Client: What is the target, and where is the site?

Consultant: It is uL16, a protein of the bacterial large ribosomal subunit. The site spans strands, loops and part of a helix.

Client: The target sequence is MLQPKIRKYRKEFRGKMGGIATVNNSISFGEYGLKSMEHGWIKSREIEAARRAITGSMKRKGKVWIKIFPHKPYTSKGTNSKMIGGKGDVEGYVAVVRPGTMLFEISGVSEEMSREALRLGSRKLSVKTKFVEKRDN

The starting 65-residue minibinder is MSLKEKIEILEKMIQKILEKMERGEETGDMTPEEYQELQDIAYALLELLEKVMEELKKEKEEEEQ

Folding the sequences together gives this model.
């Protein structure tokens, strides 16, 4: 007996530039971290600005890990009607974040310095963030 | 080599690095120092990729005259 069965359909694979799993609830390497509290796109330049602010506040002591990578290309598209069709040119790259996504981790400095460093870094980002620490009390 | 070809090469290099980082995390064989080194390389390549894309954008603007 024969049965046509599944609709032939082009398969889509996940991961476009490969993926670094987004850790959303725990610190992997550091002692303190900065989590996103909302969905959003973070541009590559925002990530670099935040890294520089964090590193500078720590006076190059300790270590900083960036836990996101801007692998998603975006275009300068308007929802305005005057699009010519075809693909827009890529304007840059963004990291896609969700509530709970870890953005940065740090170690090697005091809690007070860590809190200030991450606060200054968070000012460069376009999403609300939360300071977290590895030790749960 | 054309700018589009450079972009494709850079994207492939970045993807290989990200895949290596993902496999290292899954296996537990990657140290924090190795992670940071690979990520630094990936970000440096991304910066270069963005510069090449800017060059391509200028090329297209000159053609539209």
């Amino acid at each position: 007996m024969l049965q046509p069965k599944i609709r032939k359909y082009r398969k889509e694979f996940r991961g476009k530039m490969g993926g670094i799993a987004t850790v959303n609830n725990s610190i992997s390497f550091g002692e303190y971290g900065l989590k996103s509290m909302e969905h959003g796109w973070i541009k590559s330049r925002e990530i670099e600005a935040a890294r520089r602010a964090i590193t500078g506040s720590m006076k190059r002591k300790g270590k900083v890990w960036i836990k996101i990578f801007p692998h998603k290309p975006y275009t300068s598209k308007g929802t305005n009607s005057k699009m010519i069709g075809g693909k827009g040119d890529v304007e840059g790259y963004v990291a896609v974040v969700r509530p709970g996504t870890m953005l940065f981790e740090i170690s090697g400095v005091s809690e007070e310095m860590s809190r200030e460093a991450l606060r200054l870094g968070s000012r460069k980002l376009s999403v609300k963030t939360k300071f977290v620490e590895k030790r749960d009390n | 080599m054309s700018l589009k070809e450079k972009i494709e090469i850079l994207e492939k290099m970045i993807q290989k690095i990200l895949e290596k980082m993902e496999r290292g995390e899954e296996t537990g064989d990657m140290t924090p120092e190795e992670y940071q080194e690979l990520q630094d390389i990936a970000y440096a390549l991304l910066e270069l990729l963005e510069k090449v894309m800017e060059e391509l954008k200028k090329e297209k603007e000159e053609e539209e005259q």

Consultant: All structures and binding effects here are computed, not measured. Each mutant is compared with the parent sequence, the best design so far.

Client: In the model, does E25D tighten or loosen the complex?

Consultant: It loosens it. Glu25, in the binder's first helix, only grazes target Phe29 and Lys67. Aspartate is shorter but keeps the charge. The mutant has no reliable pose, and the contacts don't explain why.

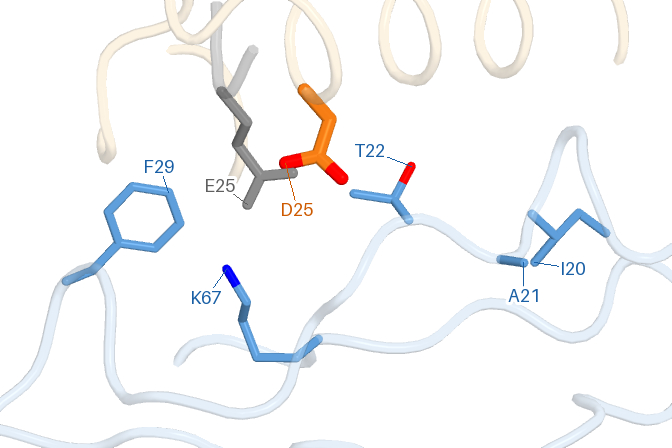
E25D near target Phe29 and Lys67, with the old side chain gray, the new one orange and target residues blue. These views use one predicted model apiece and draw its polar contacts as dashes; the text goes by what most predictions agree on, which may be fewer bonds.

Client: Would E33Y+E50T help or hurt the interaction?

Consultant: Hurt, by prediction. In the binder's second helix, Glu33 forms a salt bridge with target Lys63, and Glu50 hydrogen-bonds to target Ser44. Both carboxylates go and the placement becomes uncertain; either loss could matter.

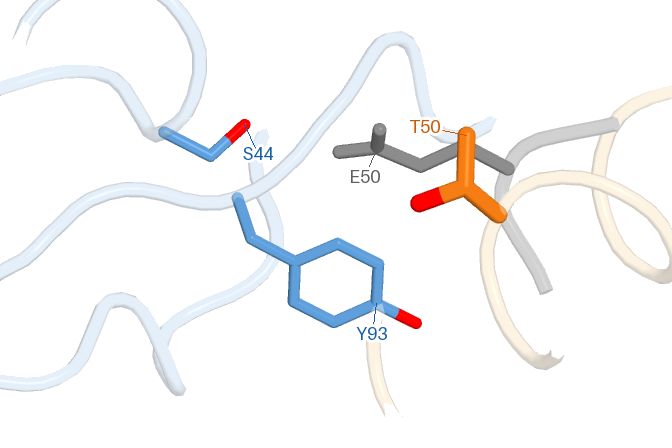
E50T with target Ser44 and Tyr93.

Client: How does I14L+L46Q fare against the parent sequence?

Consultant: Worse in the model, with no dependable pose. Binder Ile14 and Leu46 both rest against target Phe69, and Leu46 also meets Pro70 and Tyr93. Polar glutamine may suit that hydrophobic patch poorly, but neither replacement appears alone.

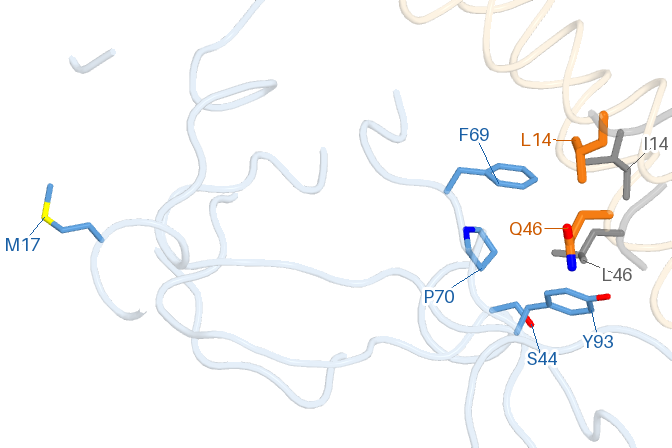
L46Q and I14L with target Phe69, Pro70 and Tyr93.

Client: Does Q15F+E22L tighten or loosen the modelled complex?

Consultant: Neither; it is about unchanged. In the first helix, Gln15 brushes target Lys16 and Met17, while Glu22 has no steady partner. The new Phe15 meets target Met83 and Leu22 meets target Ile20, so added hydrophobic contact need not pay. The parent sequence stays.

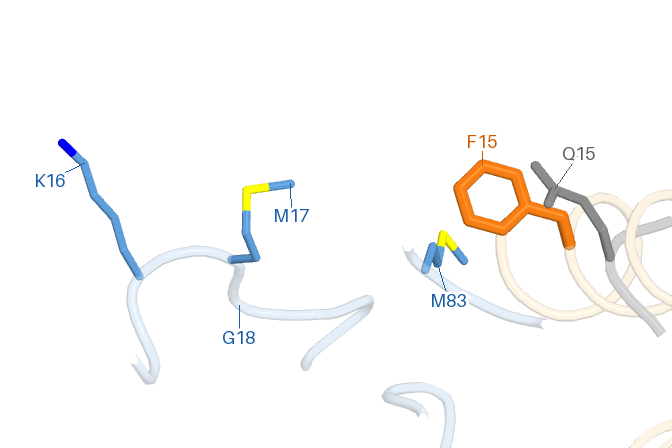
Q15F with target Lys16, Met17 and Met83.

Client: Would Y35F+E50A help or hurt?

Consultant: The prediction is that it hurts, leaving the pose unresolved. Binder Tyr35, in the second helix, leans on target Phe29. Phenylalanine keeps the ring without the hydroxyl, while alanine cannot hydrogen-bond to target Ser44. Their effects can't be separated.

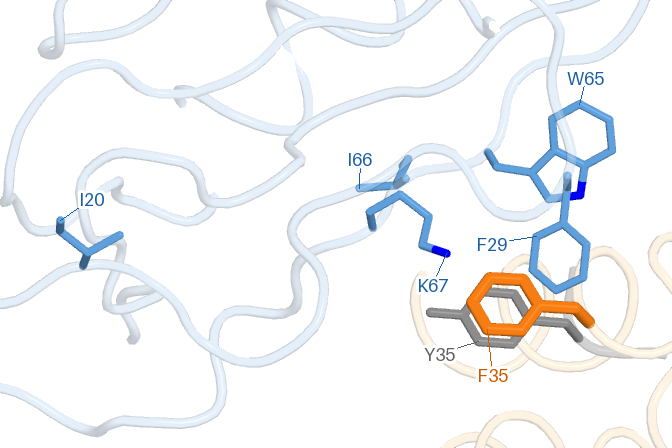
Y35F with target Phe29, Trp65 and Ile66.

Client: How does E50F alone compare?

Consultant: It is predicted to fare worse, without a clear placement. A phenyl ring cannot replace the hydrogen bond to target Ser44. Together with the threonine and alanine mutants, this suggests a need for a long polar side chain.

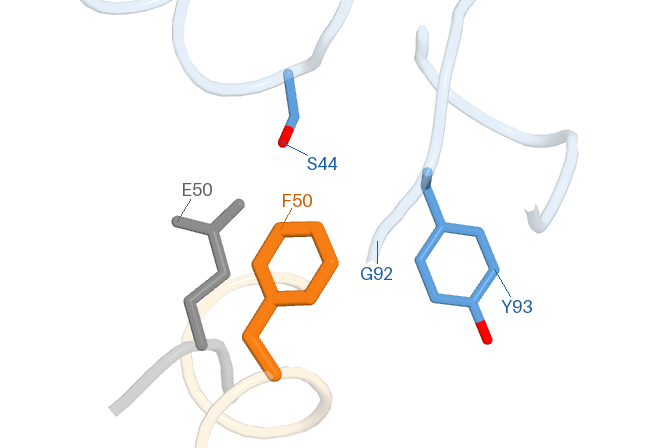
E50F with target Ser44 and Tyr93.

Client: Does E33R tighten or loosen the complex?

Consultant: It loosens the computed complex, and the pose is uncertain. Arginine puts positive charge where glutamate pairs with target Lys63, plausibly turning attraction into repulsion.

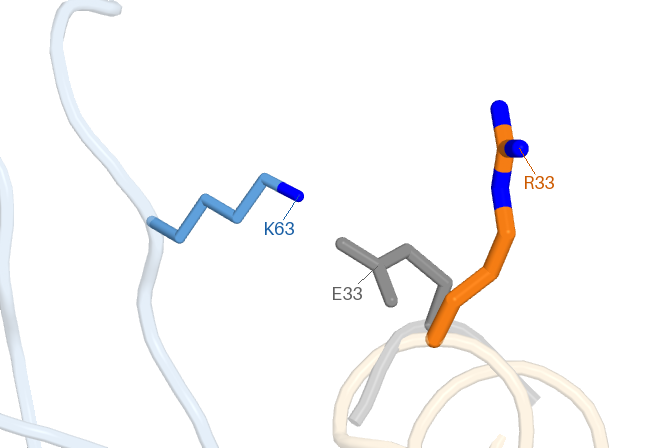
E33R with target Lys63.

Client: Would E25Q+P32D help or hurt?

Consultant: Hurt, in the model. Binder Pro32, early in the second helix, sits against target Phe29 and Trp65, and its backbone hydrogen-bonds to Trp65. Aspartate may suit those rings poorly, but position 25 also loses its charge, and no firm pose distinguishes the causes.

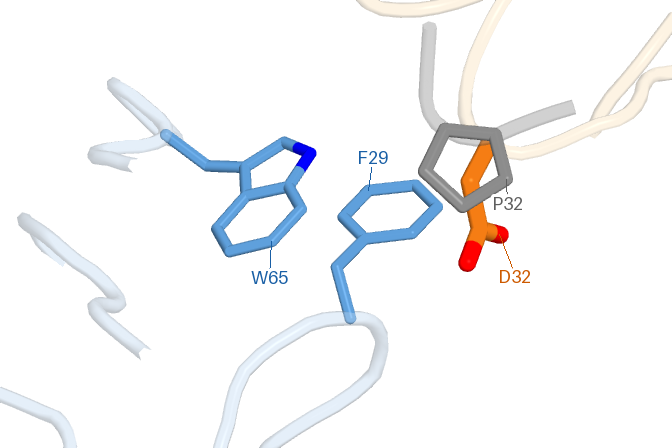
P32D with target Phe29 and Trp65.

Client: How does E33K fare?

Consultant: Worse by prediction, again without a settled pose. Like arginine, lysine cannot form the salt bridge with target Lys63, which points to the acid being important.

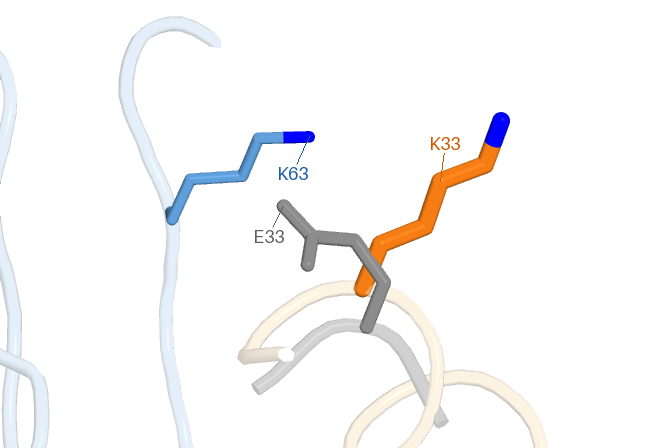
E33K with target Lys63.

Client: Does E33H+Y35K tighten or loosen the model's complex?

Consultant: It loosens it, and the placement is unreliable. Histidine lacks the negative charge for target Lys63, and lysine removes the ring lying against target Phe29. Either could be responsible.

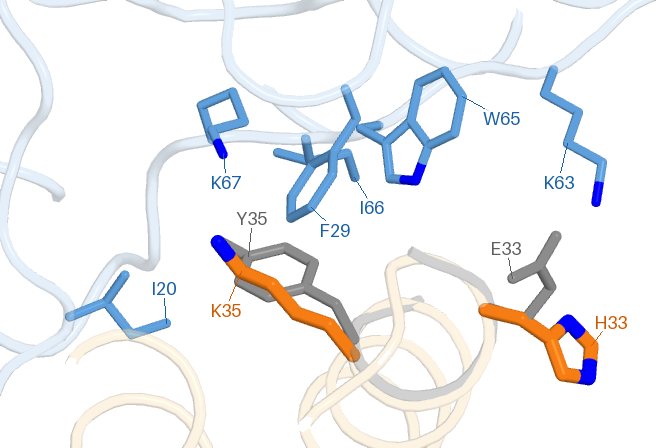
Y35K and E33H, overlaid on the parent's pose, with target Phe29, Lys63 and Trp65.

Client: Would E33M+Q39K help or hurt?

Consultant: It is predicted to hurt greatly, with no trustworthy pose. Binder Gln39, in the second helix, touches target Ile66 and hydrogen-bonds to its backbone. Losing that amide may compound the loss of the Glu33 salt bridge, though Q39K never appears alone.

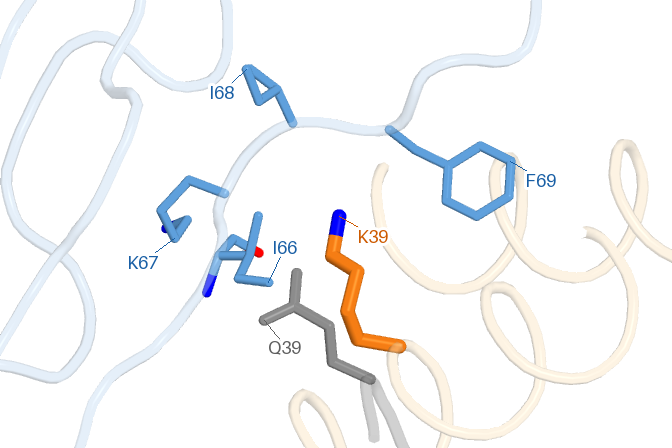
Q39K with target Ile66, Lys67 and Ile68.

Client: How does Y35I compare with the parent sequence?

Consultant: It fares worse in the model, its position unresolved. Isoleucine is hydrophobic but branched, and may fit target Phe29 less well than tyrosine's flat ring.

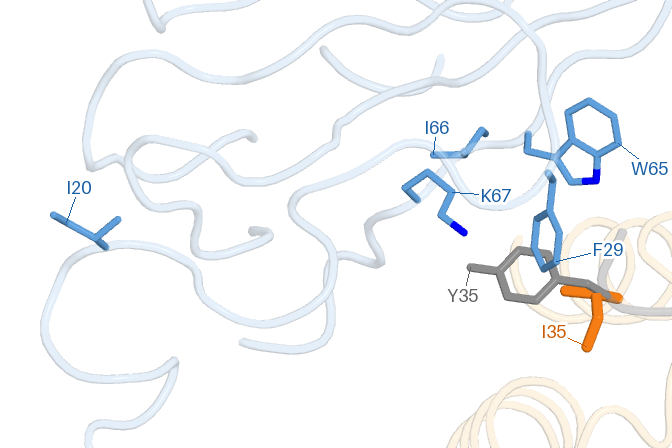
Y35I with target Phe29, Trp65 and Ile66.

Client: Does Y43L tighten or loosen the complex?

Consultant: It loosens the predicted complex. Binder Tyr43, midway along the second helix, nestles among target Ile47, Ile66, Phe69 and Pro70 and hydrogen-bonds to the Ile68 backbone. Leucine has neither ring nor hydroxyl, which may explain the uncertain pose.

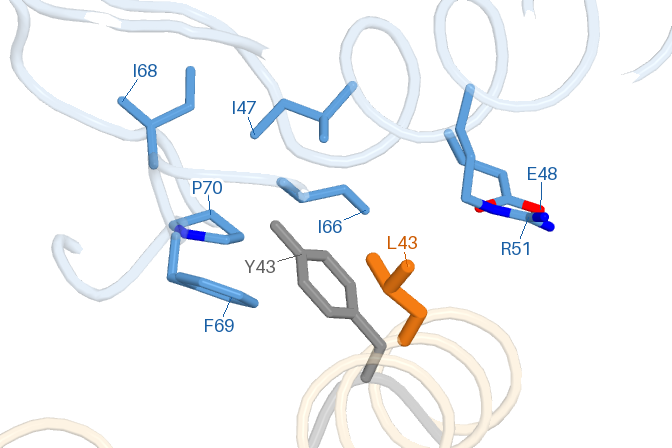
Y43L with target Ile47, Ile66, Ile68, Phe69 and Pro70.

Client: Would L18V+E25D help or hurt?

Consultant: Help, greatly, by prediction, and this becomes the parent sequence. In the first helix, Leu18 contacts target Phe69; Val18 keeps that and adds His71. Where Glu25 only grazes the target, Asp25 hydrogen-bonds to Ser28, rests on Phe29 and forms a salt bridge with Lys67. Binder Tyr35 gains contact with target Trp65 and a hydrogen bond to the Ile66 backbone.

Since E25D alone fares worse, Val18 makes the difference in that background, perhaps because its smaller size lets the helix settle closer. Whether valine suffices alone is unknown.

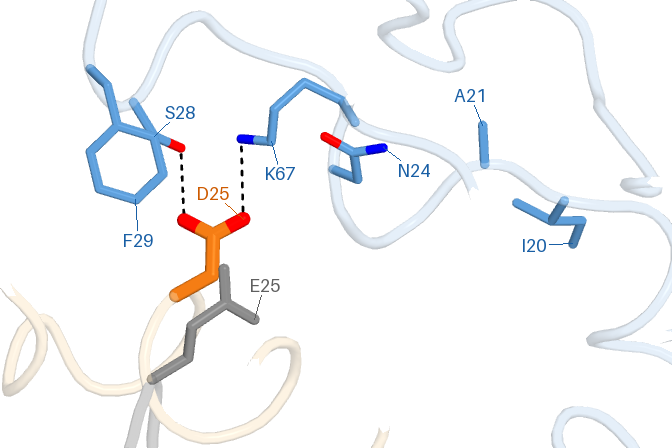
E25D with target Ser28, Phe29 and Lys67.

Client: How does P32L fare against the new parent sequence?

Consultant: Far worse in the model, with no credible placement. Both leucine and aspartate mutants lose ground, suggesting that proline's compact, rigid ring is what suits target Phe29 and Trp65.

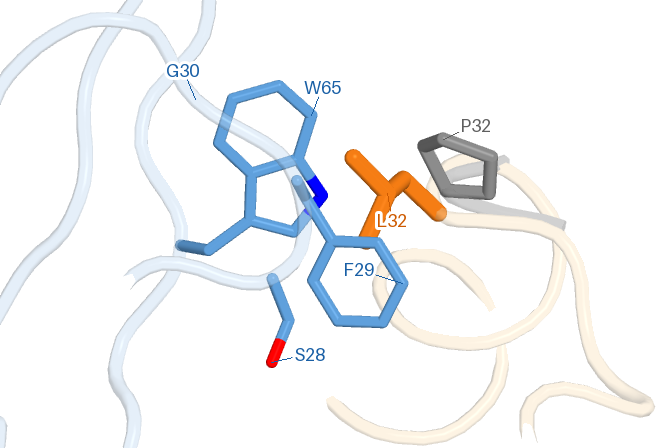
P32L, overlaid on the parent's pose, with target Phe29 and Trp65.

Client: Does Q36L tighten or loosen the complex?

Consultant: It tightens the modelled complex greatly and is carried forward. Gln36, in the second helix, hydrogen-bonds to the backbone of target Val64. Leu36 instead lies against target Lys63 and Trp65, while binder Gln39 takes over the Val64 bond. The likely benefit is added hydrophobic packing with that backbone still satisfied.

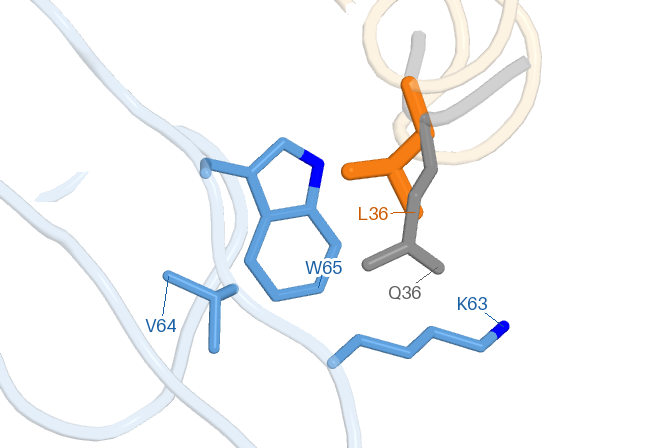
Q36L with target Lys63, Val64 and Trp65.

Client: Which design is best overall?

Consultant: L18V+E25D+Q36L, predicted to be far better than the start, with a confidently modelled interface. Its sequence is MSLKEKIEILEKMIQKIVEKMERGDETGDMTPEEYLELQDIAYALLELLEKVMEELKKEKEEEEQ

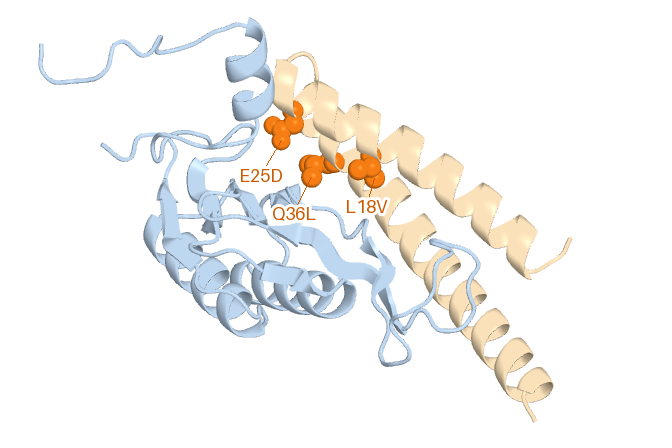
The final complex, target pale blue and binder pale orange, with the replaced side chains as orange spheres.

Client: What does this target want from a binder?

Consultant: The predictions favor hydrophobic cover for target Phe69, Pro70 and Tyr93, supplied by binder Ile14, Val18, Ala42, Tyr43, Leu46, Leu49 and Met53. Around target Phe29 and Trp65, they favor rigid Pro32, aromatic Tyr35 and nonpolar Leu36. Binder Tyr35, Gln39 and Tyr43 also supply hydrogen bonds to the target's backbone.

Acids suit binder position 33 opposite target Lys63, position 50 beside target Ser44, and position 25 opposite target Lys67, where aspartate gains only alongside Val18. They argue against positive charge at 33, phenylalanine at 50, and trading Pro32, Tyr35 or Tyr43 for branched aliphatic side chains.